A site built from strands and loops poses a double chemical problem: its nonpolar side chains need cover from water, while any backbone groups buried along with them need new hydrogen-bond partners. The target here, a LytTR family transcriptional regulator from Emticicia, presented such a surface to a 116-residue nanobody. All structures and binding outcomes were predicted by computer, and none was measured.

Target sequence: MMIQEPLLQLGWRTKIDPFTILFMRADSNYTEVHLNNGNMILSATSLGRLAKRLPSCQFIRPNRSVLVNLDFLTEYQRRDKSIKLNNNEVIQVSRRRTKQVTRSINTY

Starting nanobody: QVQLQESGGGLVQAGGSLRLSCVASGRTFDLIGQVWFRQAPGKERKFVAAILDDEIIYAESVKGRFTISRDNAKNTVHLQMNSLKPEDTAVYYCHSNLERTFRNYWGKGTQVTVSS

Predicted complex (target, then binder):
Amino acid sequence: MMIQEPLLQLGWRTKIDPFTILFMRADSNYTEVHLNNGNMILSATSLGRLAKRLPSCQFIRPNRSVLVNLDFLTEYQRRDKSIKLNNNEVIQVSRRRTKQVTRSINTY
Amino acid sequence: QVQLQESGGGLVQAGGSLRLSCVASGRTFDLIGQVWFRQAPGKERKFVAAILDDEIIYAESVKGRFTISRDNAKNTVHLQMNSLKPEDTAVYYCHSNLERTFRNYWGKGTQVTVSS
């Protein structure tokens, strides 16, 4: 019997290593899960539910639609309220979340 | 490997219907999810409809007009598109992932053009 690493379940048959997640984006009633290898998986599970199952020290939610893995953050522009990932994706930080995002990035 | 091939596109008048098909070949039992995307000229590829495990999801802009269904015996997914609008004009792509690696597979696309 092999002992397996904890995986994030996205659906009945779909489990991923959470450390491979680059970012997730909510749209209506589904979540896009973007991986660091460029692949994308859809999940019928809401972003909020998925976020609760991930380590809060490694993932931040810059706005209500996006969850970002801090391992892949390359830039934080406080004046522009934007963060940049290693794939050059630019994500806006909502005004409500600016203090929490700043604290999370500074302590990572 | 896996190959996805779309068919059923064409030119149709607004209000009309089309039925798209996506046939999967190769090691199809390793696929998770079957998804339709579309891309209008100069725009980003956008989600249309999906079968994810045992759940079916539609983009809000097509809900009530499009129906996704699956024929497992033929490894085929269909998109029945009714009440078509000029805004539905796009190349429609079929997409899936391998179960173990999550590698993306995309078809080459089929053009749908809806004239007013």
């Amino acid at each position: 019997m092999m002992i397996q690493e904890p995986l994030l379940q996205l659906g009945w048959r779909t489990k991923i290593d959470p450390f491979t997640i680059l970012f997730m984006r909510a749209d209506s009633n589904y979540t896009e899960v973007h991986l660091n290898n460029g692949n994308m998986i859809l999940s019928a599970t809401s972003l909020g539910r998925l976020a609760k199952r991930l380590p809060s020290c490694q993932f931040i939610r810059p706005n209500r639609s996006v969850l970002v893995n801090l391992d892949f953050l390359t830039e934080y522009q406080r004046r522009d309220k934007s963060i940049k990932l290693n794939n050059n994706e630019v994500i806006q930080v909502s005004r409500r979340r600016t203090k929490q995002v700043t604290r999370s990035i500074n302590t990572y | 490997q896996v190959q996805l091939q779309e068919s059923g596109g064409g030119l149709v008048q607004a209000g009309g219907s089309l039925r798209l098909s996506c046939v999967a070949s190769g090691r199809t039992f390793d696929l998770i999810g079957q998804v339709w995307f579309r891309q209008a000229p100069g725009k980003e590829r956008k989600f249309v409809a999906a079968i994810l495990d045992d759940e079916i999801i539609y983009a809000e802009s097509v809900k009530g007009r499009f129906t996704i269904s699956r024929d497992n015996a033929k490894n085929t997914v269909h998109l029945q598109m009714n009440s078509l609008k000029p805004e539905d004009t796009a190349v429609y792509y079929c997409h899936s992932n391998l179960e173990r690696t999550f590698r993306n597979y995309w078809g080459k696309g089929t053009q749908v053009t809806v004239s007013s």

Numbering ran sequentially along each chain, without an antibody scheme. At the start, binder V35, F47 and L52 gathered around target L42, and binder D53 met the target loop at W12. In CDR3, F102 lay against target T14, I16, L35 and I41, while binder N97 and N104 hydrogen-bonded to the backbone of target M40. Each variant was made by changing the template, meaning the best nanobody design up to that point.

If the binder was changed by G33N/E55H, it was predicted to bind the target more strongly. In CDR1, G33 had made no steady contact, whereas N33 hydrogen-bonded to the backbone of target L42. In CDR2, H55 rested on target A44 as the glutamate had, and binder L52 now reached A44 too. Either the added amide or the altered packing could have helped, and both changes entered the template.

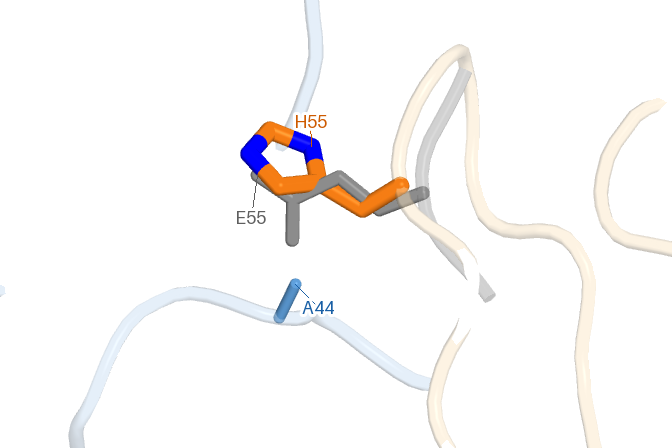
The E55H change beside target A44, with the old side chain in gray, the new one in orange and the target in blue. The close-ups each come from a single predicted structure, whose polar contacts are dashed; the discussion ignores those that don't recur across predictions.

In the model, D53L/R103S rendered the binder far less sticky toward the target, and the pair was dropped. Binder D53 had touched target G11 and hydrogen-bonded to the W12 backbone, while binder R103 had only grazed target N39. The variant could not be placed reliably. A leucine side chain cannot hydrogen-bond to backbone, which offered a plausible cause, although the two changes were not separated.

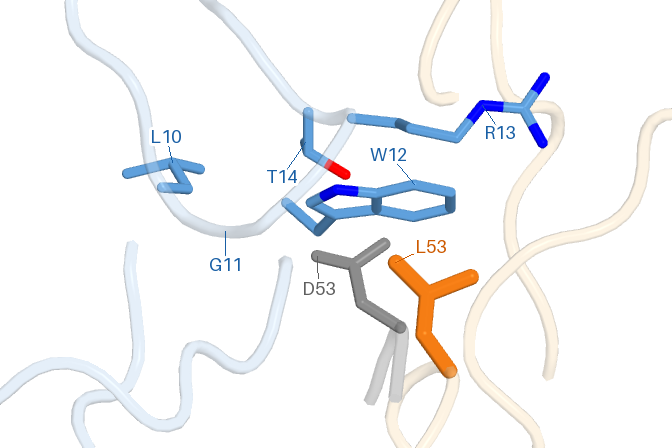
The D53L change beside target L10, G11, W12, R13 and T14.

The sequence containing D53E/R100E was predicted to bind the target more tightly and became the template. Longer than aspartate by one methylene, binder E53 lay along target G11, W12 and R13, and hydrogen-bonded to the backbones of W12, R13 and T14 as well as the T14 side chain. The extra reach probably let the carboxylate accept bonds from several donors at once. Binder position 100 had no lasting contact before or after.

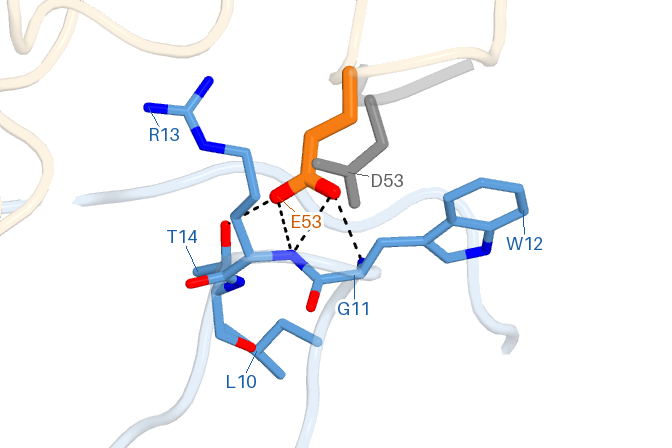
The D53E change with the target stretch from L10 to T14.

Once F29S was made, the modelled interaction with the target was strengthened, and the change was carried forward. In CDR1, F29 had no regular partner on the target, but S29 hydrogen-bonded through its backbone to target R13. Binder I32 also gained contact with R13, and binder F102 with target K15, while binder N33 lost its bond to target L42. Since the new bond came from the main chain, the smaller residue may have helped by letting CDR1 settle differently.

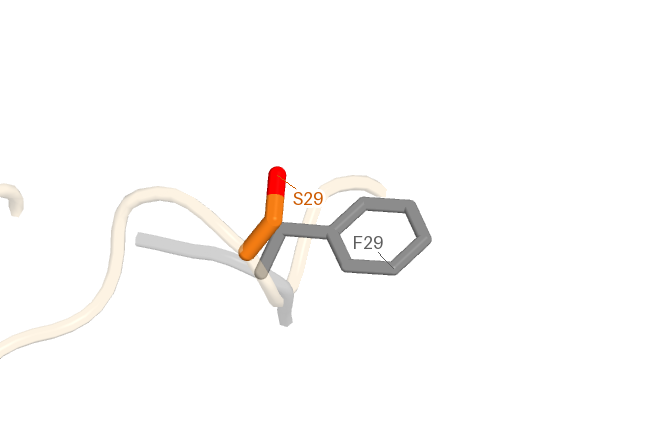
The F29S change, with no target residue near enough to be drawn.

If the template was changed by N104T, it was expected to bind much less strongly, so N104 stayed. The local contacts did not explain this: threonine kept the links to target N39 and M40 and even added a hydrogen bond to N39. Farther away, binder S29, L31 and I32 all lost target R13, while new contacts formed at target M40 and L42. The branched side chain may have shifted the nanobody's seating.

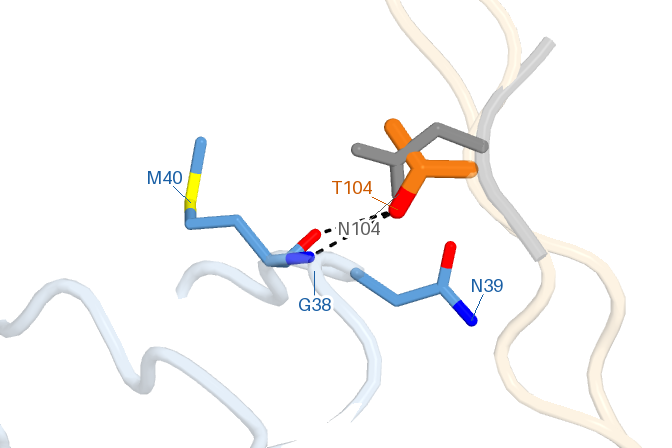
The N104T change beside target G38, N39 and M40.

The pair D30Y/L52T rendered the binder less sticky in the prediction and was not kept. Binder L52 had covered target L42, S43 and A44, whereas threonine only brushed L42. Binder position 30 stayed at the fringe of target R13 with either side chain. Lost nonpolar cover seemed the likelier cause, despite gains that included a salt bridge from binder E53 to target R13.

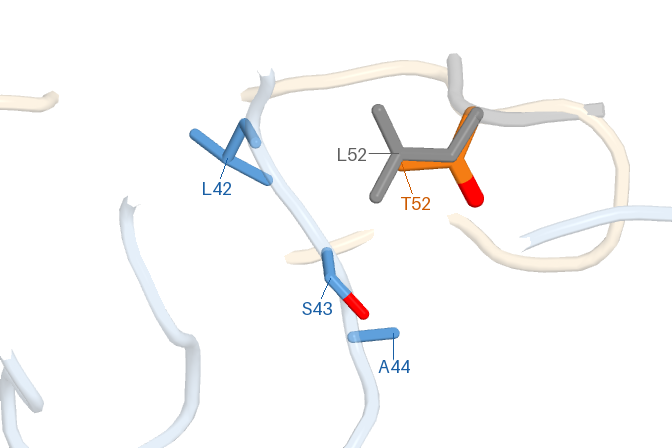
The L52T change beside target L42, S43 and A44.

The sequence containing E99R/N104S bound far more loosely in the model and was set aside. Binder E99 had formed a salt bridge with target R13, and arginine put a like charge there instead. Binder S104 kept its backbone bond to target N39 but lost the packing there and the bond to target M40. Three CDR1 residues also let go of R13. Both charge repulsion and the shorter side chain could have contributed.

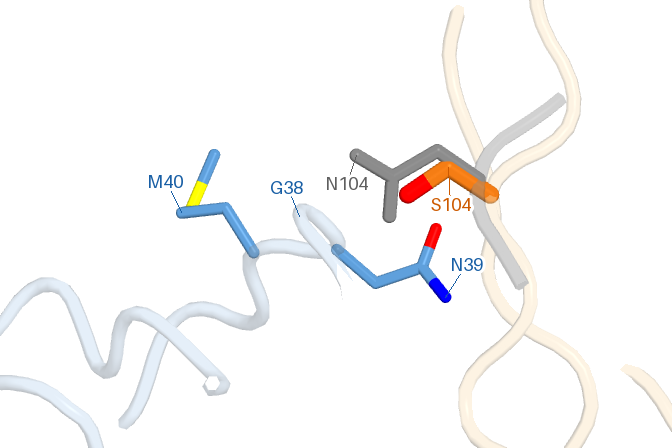
The N104S change with target G38, N39 and M40.

Once E99P/F102L was introduced, the predicted interaction was severely undermined, and the template stood. Proline gave up the salt bridge to target R13, which also lost its bonds to the backbones of binder S29 and L31. Binder L102 still met target I16, L35 and I41 and added a backbone bond to N39, but no longer reached T14 or K15. The cost could not be apportioned among the lost charge, proline's rigidity and the missing ring.

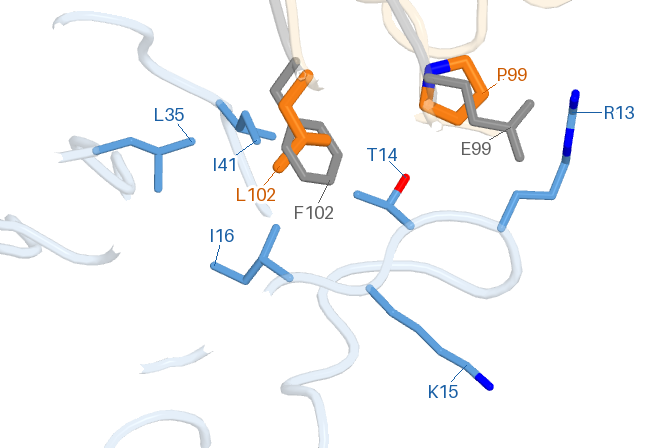
The E99P/F102L changes with target R13, T14, K15, I16, L35 and I41.

If the binder was changed by N97D/N104S, it was predicted to bind far less strongly, and neither change was retained. Both asparagines had hydrogen-bonded to the backbone of target M40, and the variant yielded no dependable structure. Aspartate lacks the amide's hydrogen-bond donor and serine has less reach, so both attachments to that strand may have failed together.

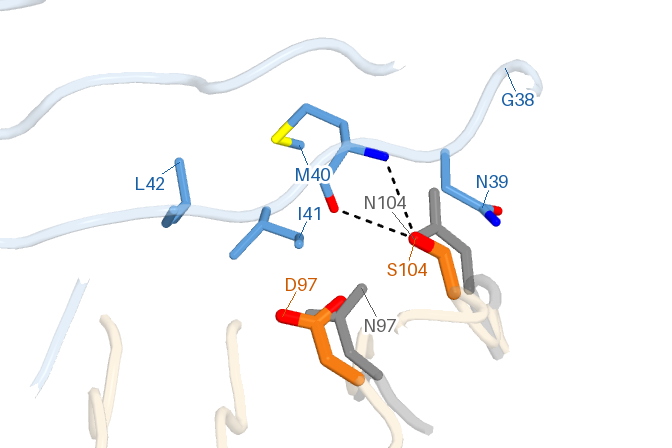
The N97D/N104S changes along target G38, N39, M40, I41 and L42.

By computation, F102N rendered the binder much less sticky toward the target, and it was discarded. The ring's contacts with target T14, K15, I16, L35 and I41 gave way to a hydrogen bond with target T20. Binder backbone bonds to target R13 and N29 disappeared as well. This single change suggested that a small polar amide was a poor substitute for nonpolar bulk against the target's isoleucines and leucine.

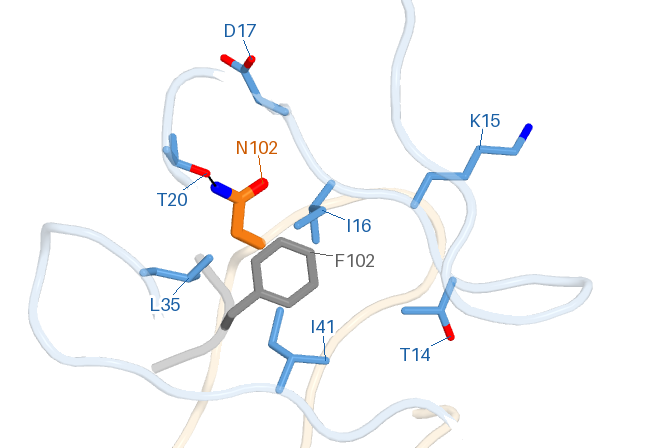
The F102N change among target T14, K15, I16, D17, T20, L35 and I41.

The sequence containing V35M/A50L was predicted to bind much more loosely and went no further. Binder V35 had sat against target L42, with binder A50 just within reach of the same residue. No trustworthy placement emerged for the variant. Enlarging two side chains around one leucine may have overfilled the space, even though both replacements were nonpolar.

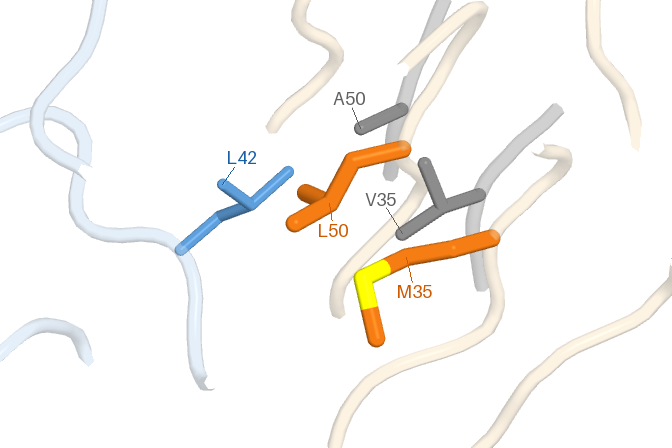
The V35M/A50L changes beside target L42.

Once T101S was made, the computed interaction was preserved at about the level of the template, which was left unchanged. Threonine and serine alike only skimmed target N37 and N39. Removing a methyl group while keeping the hydroxyl apparently mattered little at this edge of the interface.

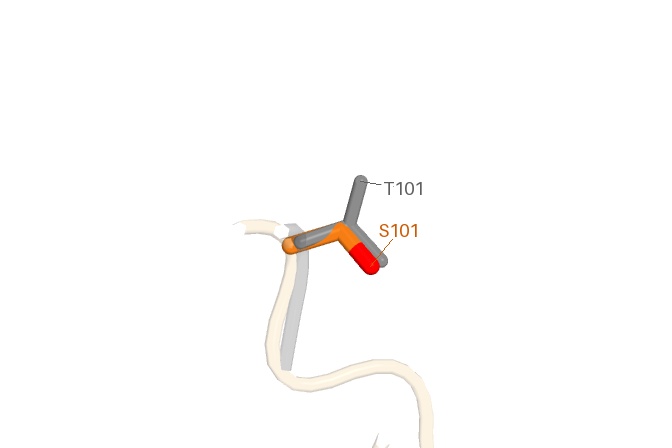
The T101S change, with no target residue close enough to appear.

If the template was changed by N97L, it was expected to bind far less strongly, so N97 remained. Leucine traded the hydrogen bond to the target M40 backbone for packing against target I41. Binder L31 lost its bond to target R13, although several contacts appeared elsewhere. Leucine is not much larger than asparagine, so the likely fault was covering a polar backbone group without offering it a partner.

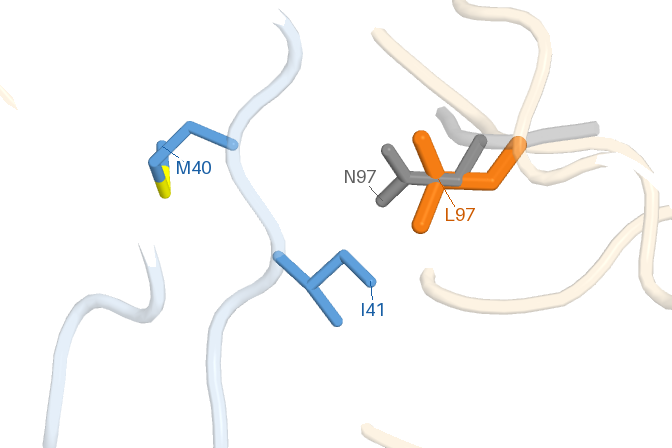
The N97L change beside target M40 and I41.

In the model, D30S/N104F rendered the binder far less sticky, and the pair was rejected. Binder D30 had scarcely met target R13, whereas binder N104 had engaged both target N39 and M40. With no reliable pose for the variant, the cause remained uncertain, but a bulky ring unable to replace the amide's hydrogen bond was the stronger suspect.

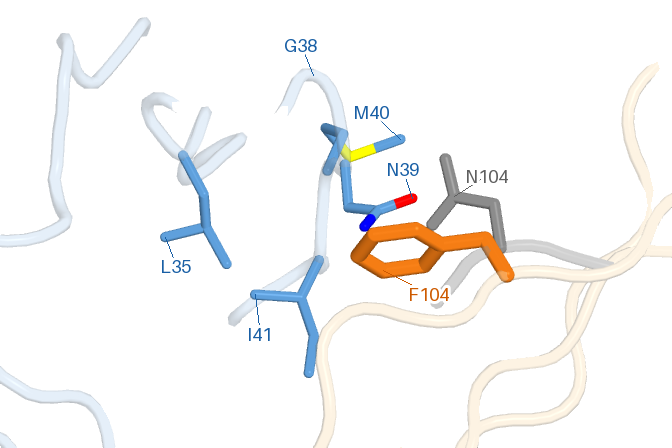
The N104F change, laid onto the earlier design's pose, with target L35, G38, N39, M40 and I41.

The sequence containing L52T/F102H was computed to bind far more loosely and was not adopted. Binder T52 again withdrew from target S43 and A44 and hardly reached L42, which also lost binder V35. Binder H102 kept contact with target I16, L35 and I41 and hydrogen-bonded to the K15 backbone, but gave up packing on T14 and K15. Greater polarity at two nonpolar patches probably outweighed the new polar contacts.

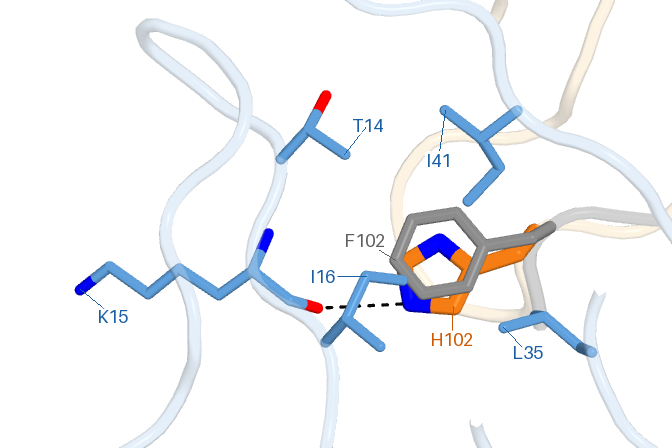
The F102H change among target T14, K15, I16, L35 and I41.

Once N97R was made, the predicted interaction was greatly weakened, and the template was kept. Asparagine had bonded to the backbone of target M40, while the arginine variant had no convincing bound arrangement. Arginine can also donate hydrogen bonds, so its length or charge presumably did not suit the spot. Together with the leucine result, this pointed to a need for a compact, neutral, polar side chain.

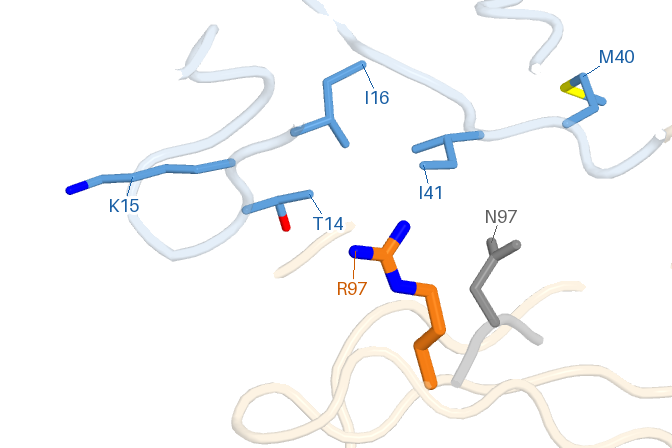
The N97R change with target T14, K15, I16, M40 and I41.

If the binder was changed by N33H/F102I, it was predicted to bind about as strongly as before, and the template was not replaced. Binder H33 leaned on target I41, which asparagine had only brushed. Binder I102 held target I16, L35 and I41 but lost T14 and K15. An aromatic ring at 102 thus seemed dispensable in this setting, though the histidine may have offset a loss.

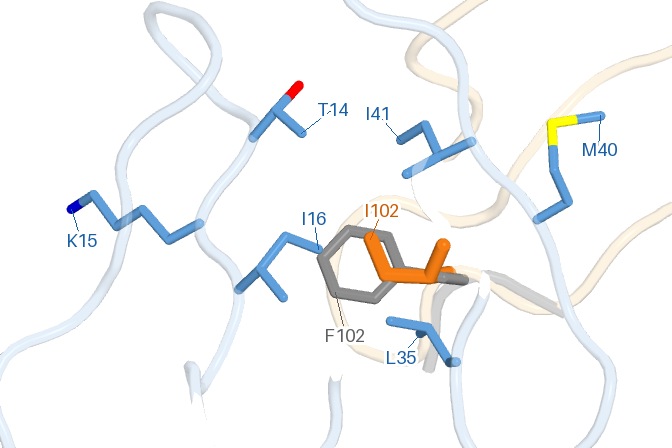
The F102I change among target T14, K15, I16, L35, M40 and I41.

The change E53D rendered the binder much less sticky in the prediction, so E53 stayed. Aspartate still touched target G11 and W12 and bonded to the W12 backbone, but lost the hydrogen bonds to R13 and T14. Target R13 also lost its bond to binder L31 and its packing with binder E99. This reversal isolated position 53 and, with the charge unchanged, supported reach as the source of glutamate's advantage.

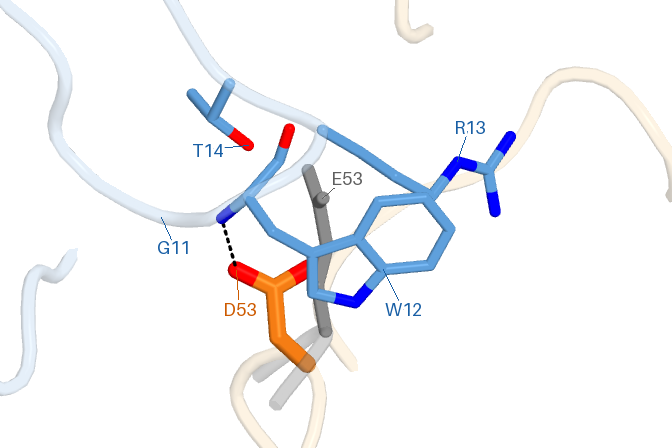
The E53D change beside target G11, W12, R13 and T14.

The best design overall carried F29S/G33N/D53E/E55H/R100E. It was predicted to bind far better than the starting nanobody, with moderate confidence in the modelled interface.

Final nanobody: QVQLQESGGGLVQAGGSLRLSCVASGRTSDLINQVWFRQAPGKERKFVAAILEDHIIYAESVKGRFTISRDNAKNTVHLQMNSLKPEDTAVYYCHSNLEETFRNYWGKGTQVTVSS

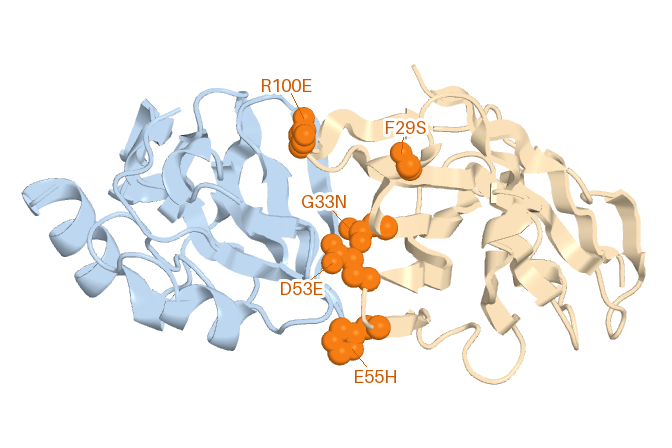
The whole final complex, with the target in pale blue, the binder in pale orange and the side chains that differ from the start as orange spheres.

The predictions favored a binder that engaged the target's R13 loop from several sides. Glutamate at binder position 53 supplied a carboxylate long enough to reach successive backbone groups, serine at 29 accompanied backbone bonds from CDR1, and E99 paired with the arginine's charge. At target N39 and M40, they favored asparagine at both binder 97 and 104, and every variant that replaced either fared far worse. The separate contributions of binder N33, H55 and E100 remained unresolved.

They also favored nonpolar cover in two places. Target I16, L35 and I41 suited a sizeable hydrophobic residue at binder 102, either phenylalanine or, alongside H33, isoleucine. Target Y30, L42 and A44 were covered by binder V35, F47, L52, H55 and I57. The single changes to avoid were shortening binder E53, replacing the amides at 97 or 104, and placing a small polar residue at 102. Paired changes argued, less directly, against a positive charge facing target R13, threonine at binder 52, and added bulk at binder 35 and 50.